Engineer: The target is the thiamine biosynthesis protein ThiS from Bacillota: MKVQVYPPPFAKLKDLDEDGMLILEAGATLYTVYRRLWIPLALQPLVICNVNYERVKMKTRLRDGDIISFILPLAGG

The starting binder is a nanobody: QLQLVESGGGLVQAGGSMRLSCAASRNIADLHIGWHRQAPGKQRELVAKIHYTRASYADSVKGRFTISRDNTKNTVYLQMNSLKVEDTAVYYCAAIDHPRYAVYWGQGTQVTVSS

Backbone model:
Amino acid sequence: MKVQVYPPPFAKLKDLDEDGMLILEAGATLYTVYRRLWIPLALQPLVICNVNYERVKMKTRLRDGDIISFILPLAGG
Amino acid sequence: QLQLVESGGGLVQAGGSMRLSCAASRNIADLHIGWHRQAPGKQRELVAKIHYTRASYADSVKGRFTISRDNTKNTVYLQMNSLKVEDTAVYYCAAIDHPRYAVYWGQGTQVTVSS
Repeated sequence: MKVQVYPPPFAKLKDLDEDGMLILEAGATLYTVYRRLWIPLALQPLVICNVNYERVKMKTRLRDGDIISFILPLAGG
Repeated sequence: QLQLVESGGGLVQAGGSMRLSCAASRNIADLHIGWHRQAPGKQRELVAKIHYTRASYADSVKGRFTISRDNTKNTVYLQMNSLKVEDTAVYYCAAIDHPRYAVYWGQGTQVTVSS
């Protein structure tokens, strides 16, 4: 399956194609995306990850065509 | 910052049509825009999305709903045809602004489909 990824600034991008698509195995979860982007454990609290515009749990199973986006919270908005 | 304002909702009979508009406070040509809906007691779900010229739809609305945009007006539309009672929901537009690592939501517009 393929998902659209809008990565955080510190991600490794080698597994994304030129359109930002990531190929995943069936049963992949949001954990899988974090690992494929090589997001360091220490940096994970700095971002909020959304699937289809909504915050979800890390164990959430992904579907073909899902949109993964990363939000950098800003103090004071 | 990006403000999104939905309009065009209301009451419509089953089988009818309605067009929703999502007006943005700035240029949206490169943003990923989605229409979502939340029916009473249910989770909000993505029903249509558009990025550049690529549009896709949830199975429940495929063939009945069309997402489009007019970049000269900074507006995204959702044309809803052959409406069913189960389409009754609050409809929201949302945008992913990747360069700013942000997602923005509108306030929602109510769509009520009567039988």

Where do they meet?

Analyst: On target strands bearing Tyr6, Ile67, Ser69 and Ile71, and on nearby loops. The binder's CDR1, CDR3 and framework surround target Tyr53. Numbering is sequential along each chain, not an antibody scheme, and residues are the binder's unless called the target's. All structures and outcomes here come from computational prediction, not measurement.

Engineer: How would His51Leu change the binder's engagement with the target?

Analyst: Predicted engagement stays about the same. In CDR2, histidine only grazes target Tyr6, and leucine grazes target Gln4 and Tyr6, so little seems at stake. The starting design remains the template, on which changes are made.

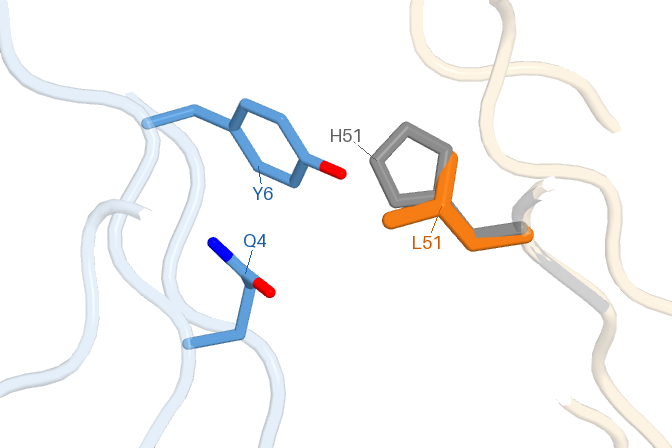
His51Leu beside target Gln4 and Tyr6, with the old side chain gray, the new one orange and target residues blue. The close-ups each come from a single predicted structure, whose polar contacts are dashed; the text follows the consensus of the predictions, so the two can differ.

Engineer: Claim: a design with Ala95Val and Ile96Arg binds about as well as the template. True or false?

Analyst: False; it is predicted to bind far worse, with no reliable placement. In CDR3, Ala95 skims target Tyr53, while Ile96 lies against target Tyr6, Tyr53 and Ser69. Burying a charge there may be costly, though this pair alone cannot assign blame.

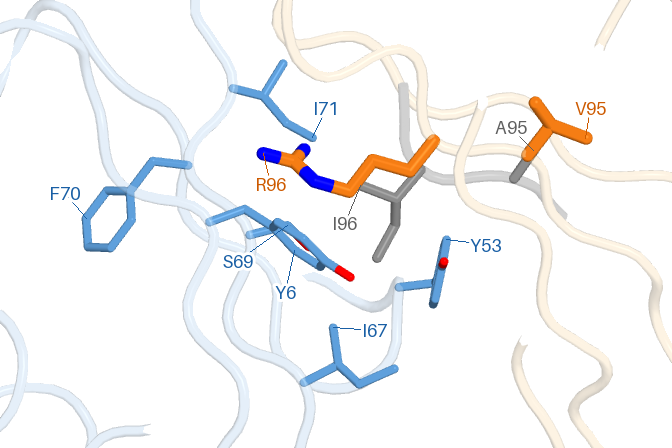
Ile96Arg and Ala95Val with target Tyr6, Tyr53 and Ser69.

Engineer: Do Ile96Trp and Tyr101Leu weaken or strengthen binding?

Analyst: They weaken predicted binding sharply, leaving no convincing arrangement. Tyr101 in CDR3 normally rests on target Pro8, Pro9, Ile71 and Leu72, with a backbone-to-backbone hydrogen bond to the last. Leucine may cover that nonpolar patch poorly, or tryptophan may overfill position 96.

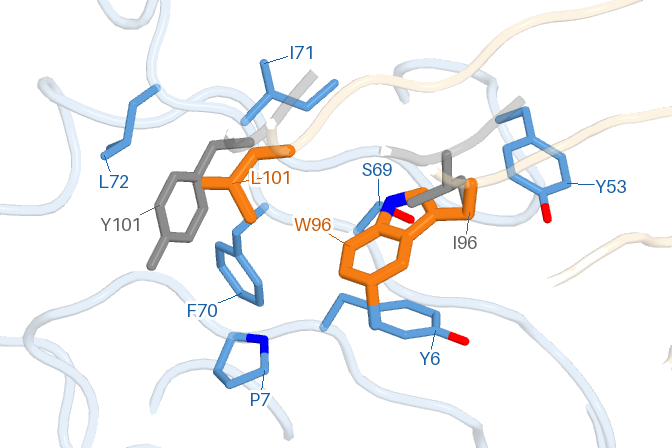
Tyr101Leu and Ile96Trp with target Tyr6, Tyr53, Ile71 and Leu72.

Engineer: Would Ala95Val alone outcompete the template?

Analyst: Yes, it is predicted to, and it becomes the template. Valine, like alanine, only skims target Tyr53, so the benefit may be indirect. His32 trades its hydrogen bonds to target Tyr53 for one to target Tyr6, Ile33's backbone bonds to target Tyr53, and Ile96 reaches target Ile67. This also implicates arginine in the earlier pairing.

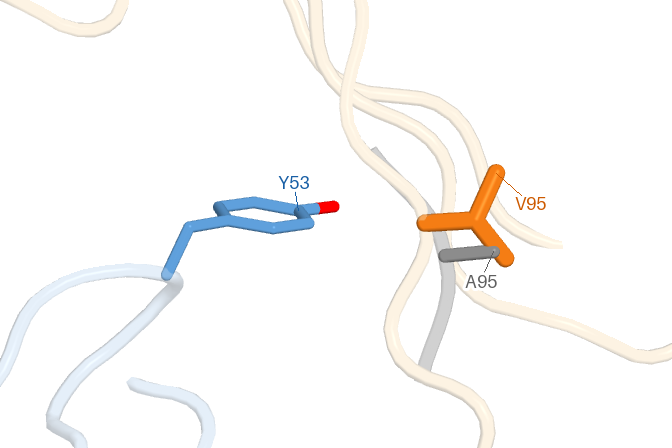
Ala95Val beside target Tyr53.

Engineer: Is the interaction likely to be reinforced by Asp30His with Val95Ala?

Analyst: No, it is predicted to be badly undermined. Neither residue at CDR1 position 30 keeps a steady target contact, and position 95 still skims target Tyr53. The drop exceeds valine's earlier gain, suggesting that His30 also hurts, but the contacts don't explain how.

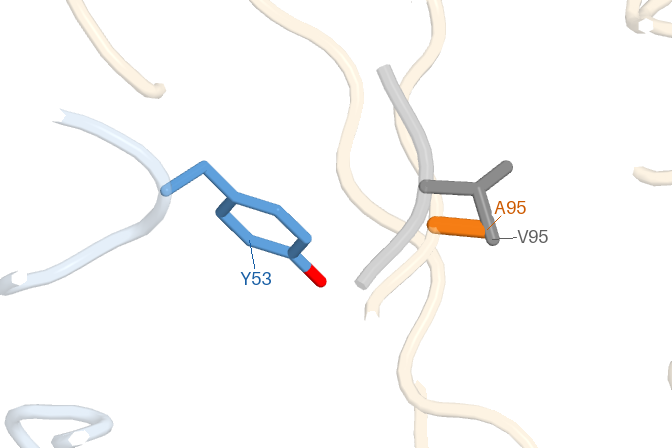
Val95Ala beside target Tyr53.

Engineer: Is the Val95Tyr design predicted to be the better binder?

Analyst: No, far worse, and its position on the target is uncertain. Valine hardly meets target Tyr53 and may face into the nanobody, where a large ring could disturb the base of CDR3.

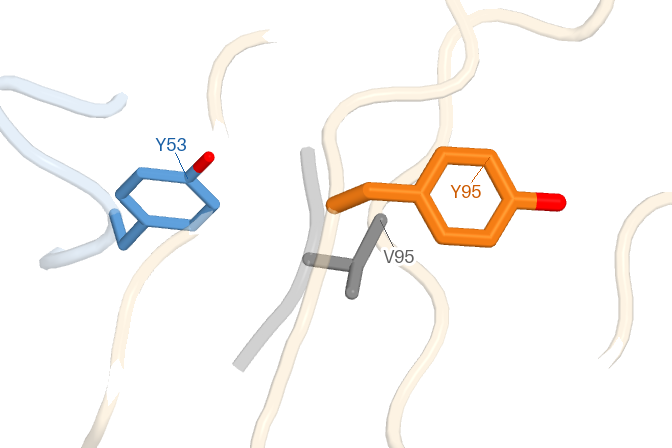
Val95Tyr beside target Tyr53.

Engineer: How would His32Pro with Tyr101Gln change engagement?

Analyst: They greatly weaken modelled engagement, and no dependable complex emerges. Proline cannot reproduce His32's hydrogen bond to target Tyr6 and may bend CDR1. Glutamine removes the ring lying on the target's prolines. Either could be responsible.

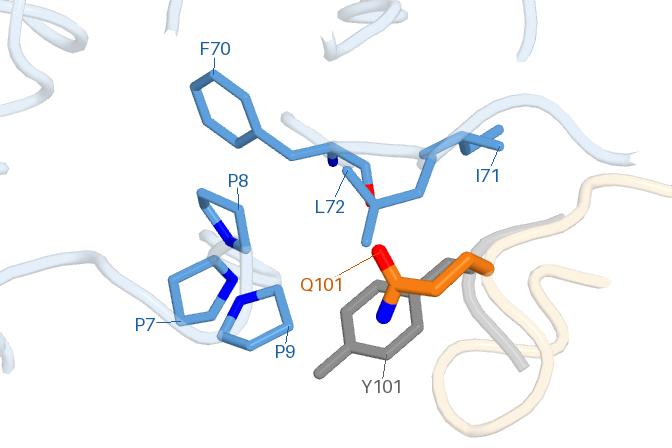
Tyr101Gln with target Pro8, Pro9, Ile71 and Leu72.

Engineer: Claim: Ala94Ile with Tyr101Met leaves binding about equal. True or false?

Analyst: False; expected binding is far worse, with no clear docking. Ala94 in CDR3 sits against target Tyr53, where isoleucine may not fit, and flexible methionine may be a poor substitute for Tyr101's flat ring.

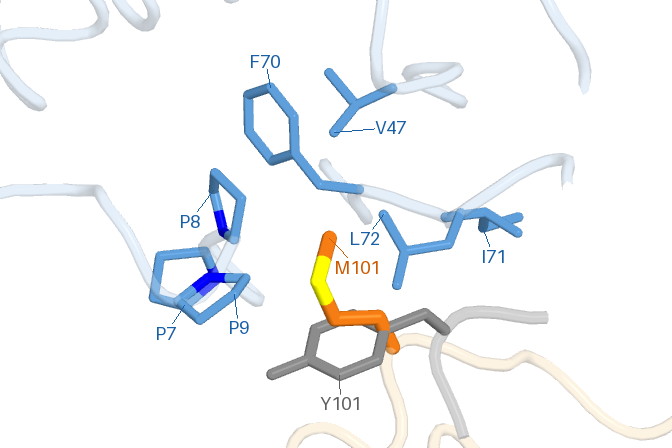
Tyr101Met with target Pro8, Pro9, Ile71 and Leu72.

Engineer: Do Gly34Tyr and His98Thr weaken or strengthen binding?

Analyst: They weaken it greatly in the prediction, which cannot place the binder reliably. Gly34 in CDR1 hydrogen-bonds through its backbone to target Tyr53, an approach that a bulky ring could block. Threonine may also lose the contact between CDR3's His98 and target Tyr6.

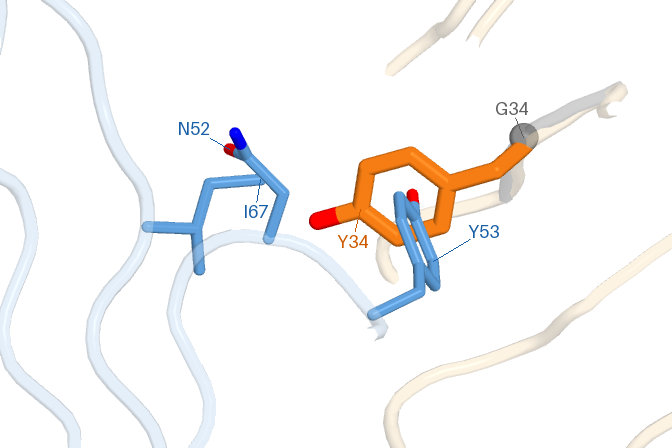
Gly34Tyr laid onto the template's pose, with target Asn52, Tyr53 and Ile67.

Engineer: Would the His32Ile design outcompete the template?

Analyst: No, it is predicted to lose. Isoleucine still leans on target Tyr6 and gains a backbone hydrogen bond to target Tyr53, but gives up the bond to target Tyr6 and contact with target Ile67. A polar ring seems better suited among these tyrosines.

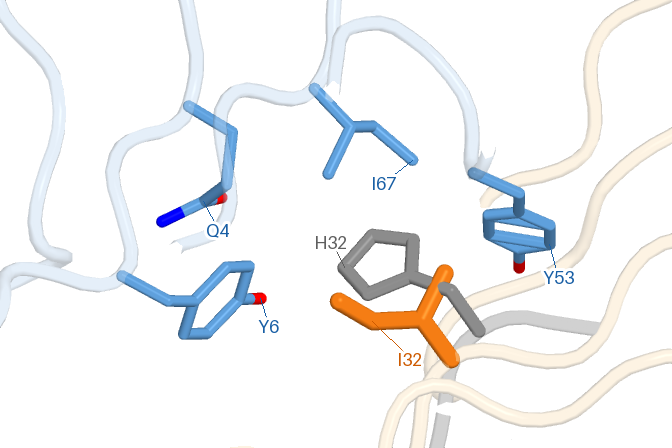
His32Ile with target Tyr6, Tyr53 and Ile67.

Engineer: Are Lys49Arg and Val103Tyr likely to reinforce the interaction?

Analyst: No, they are expected to undermine it severely, leaving no trustworthy pose. Lys49 in CDR2 hydrogen-bonds to the backbone of target Gly65, and Val103 in CDR3 meets target Ile71. Both replacements are larger, so crowding is plausible at either.

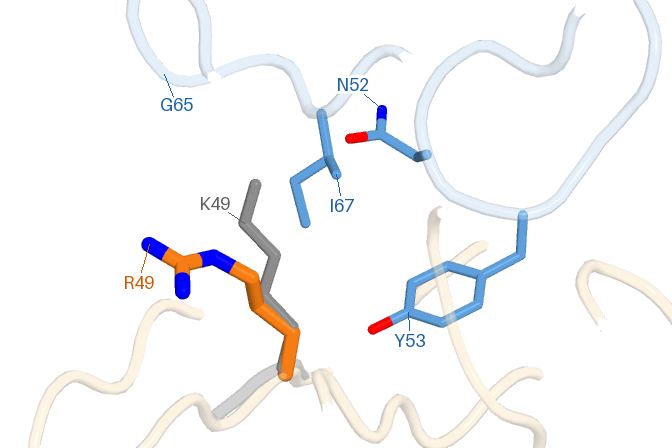
Lys49Arg laid onto the template's pose, with target Gly65 and Ile67.

Engineer: Is a design with Ala94Gly and Val103Thr predicted to be the better binder?

Analyst: Yes, predicted better, and both changes enter the template. Gly94 eases off target Tyr53, while position 103 shifts from target Ile71 onto that tyrosine. His32 now packs against and hydrogen-bonds to it too, giving up its bond to target Tyr6. Target Tyr53 may settle more snugly, though neither change can take sole credit.

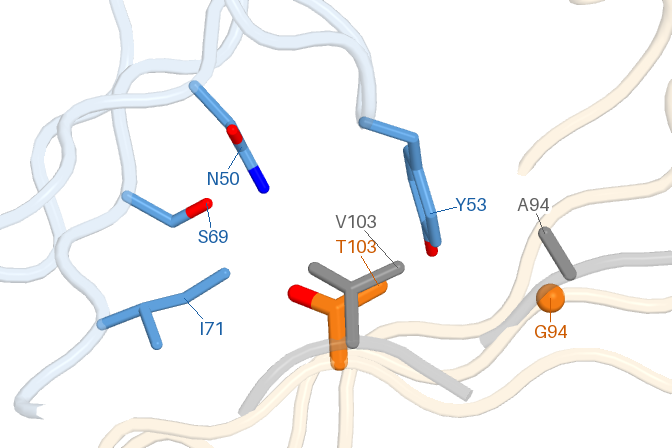
Val103Thr and Ala94Gly with target Tyr53 and Ile71.

Engineer: How would Tyr101Gly change engagement?

Analyst: Computed engagement falls steeply, with no settled placement. Glycine could still make the backbone bond to target Leu72, but has no side chain to cover the target's Pro8, Pro9 and Ile71. This lone change suggests that the ring matters, for packing or for holding the loop's shape.

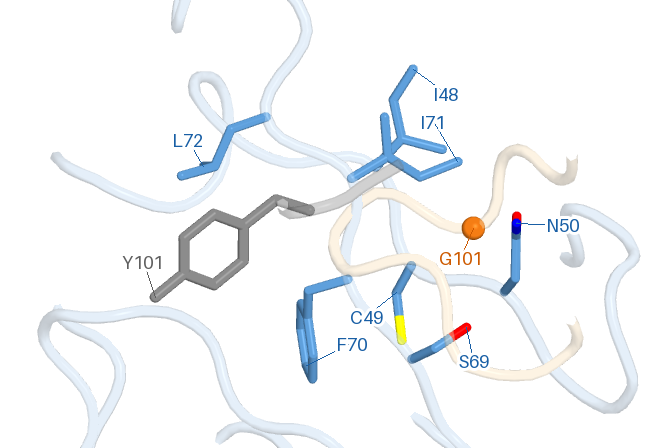
Tyr101Gly laid onto the template's pose, with target Phe70, Ile71 and Leu72.

Engineer: Claim: the design with Val95Ile and Thr103Met matches the template. True or false?

Analyst: False; it is modelled to bind far worse. Both positions keep their contact with target Tyr53, but framework Arg44 loses its salt bridge to target Glu54. Added bulk at either might shift the binder enough to separate those charges.

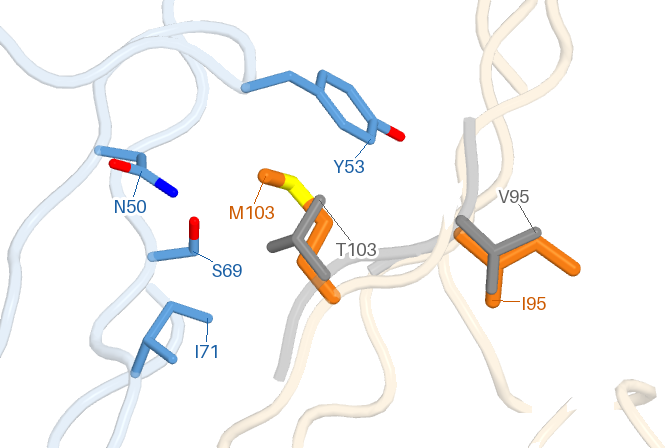
Thr103Met and Val95Ile with target Tyr53 and Ile71.

Engineer: Do Ile33Val and Tyr52Arg weaken or strengthen binding?

Analyst: They strengthen predicted binding, and both join the template. CDR1 position 33 only brushes target Tyr53 before and after, and CDR2 position 52 has no lasting target contact either way. The contacts leave this gain unexplained.

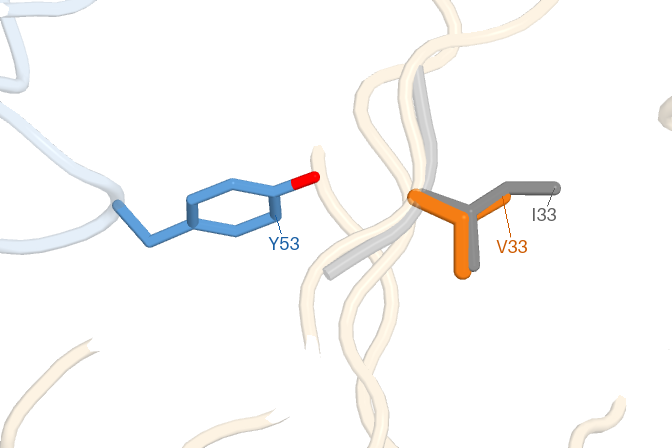
Ile33Val beside target Tyr53.

Engineer: Would Arg54Gln with Tyr101Arg outcompete the template?

Analyst: No, it is expected to lose heavily, without a credible pose. Neutral glutamine cannot keep the salt bridge from CDR2's Arg54 to target Asp19, and Arg101 brings charge to a nonpolar patch. Both could contribute.

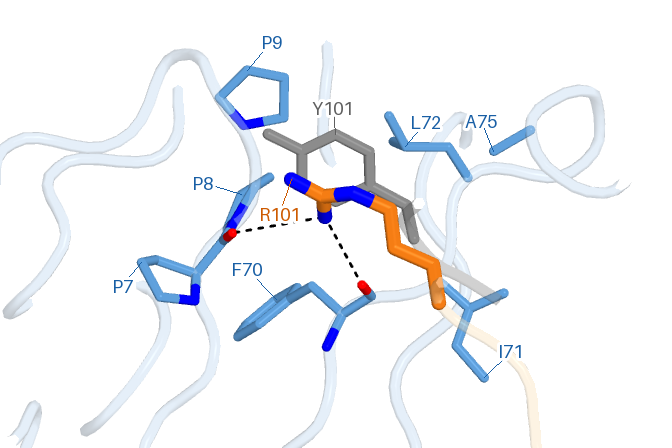
Tyr101Arg with target Pro8, Pro9, Ile71 and Leu72.

Engineer: Is the interaction likely to be reinforced by Gly94Trp with Ile96Ser?

Analyst: No, the predicted interaction is far weaker and its geometry unresolved. Gly94's backbone now hydrogen-bonds to target Tyr53, probably leaving little room for tryptophan. Small, polar serine may also forfeit Ile96's packing between the target's tyrosines.

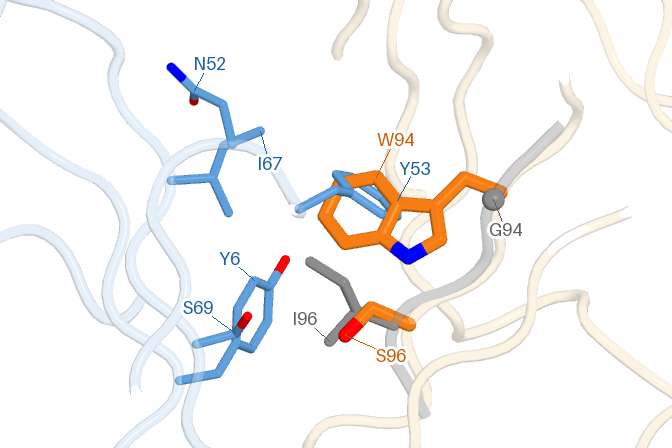
Ile96Ser and Gly94Trp laid onto the template's pose, with target Tyr6, Tyr53 and Ser69.

Engineer: Is the His98Met design predicted to be the better binder?

Analyst: No, much worse, with no reliable fit. His98 rests against target Tyr6, and methionine's showing suggests that this spot needs histidine's ring shape or polarity more than general hydrophobicity.

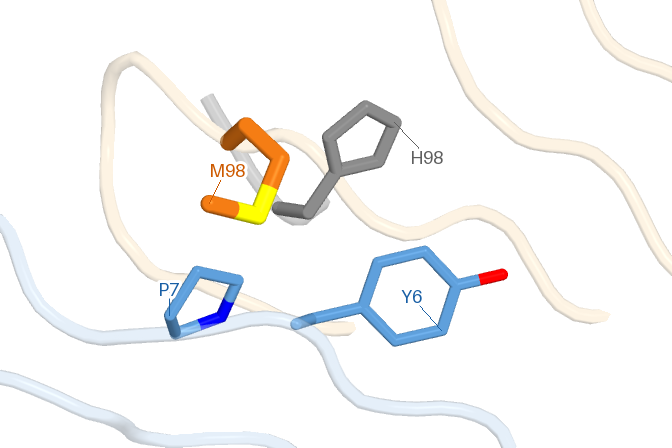
His98Met with target Tyr6 and Pro7.

Engineer: Which design comes out best overall?

Analyst: The one carrying Ile33Val, Tyr52Arg, Ala94Gly, Ala95Val and Val103Thr. It is predicted to bind far better than the start, with a confidently modelled interface: QLQLVESGGGLVQAGGSMRLSCAASRNIADLHVGWHRQAPGKQRELVAKIHRTRASYADSVKGRFTISRDNTKNTVYLQMNSLKVEDTAVYYCGVIDHPRYATYWGQGTQVTVSS

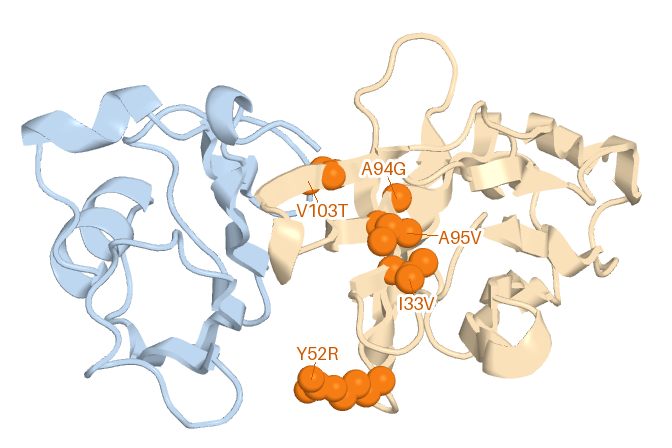
The final complex, with the target pale blue, the binder pale orange and side chains that differ from the start as orange spheres.

Engineer: What does this target want from a binder?

Analyst: The predictions favor a close-fitting pocket for target Tyr53, with small residues at Gly34, Gly94 and Thr103, a hydrogen-bonding ring at His32 and a branched hydrophobic side chain at Ile96, next to Val95. They also favor His98 against target Tyr6, and aromatic Tyr101 across the target's Pro8, Pro9, Ile71 and Leu72. Around these, the best design keeps salt bridges from Arg44 to target Glu54 and from Arg54 to target Asp19, plus Lys49's bond to target Gly65.

They disfavor added bulk around target Tyr53, charge at position 96, and replacing His32, His98 or Tyr101. The evidence is firmest at positions 32, 95, 98 and 101, where single changes isolate the effect.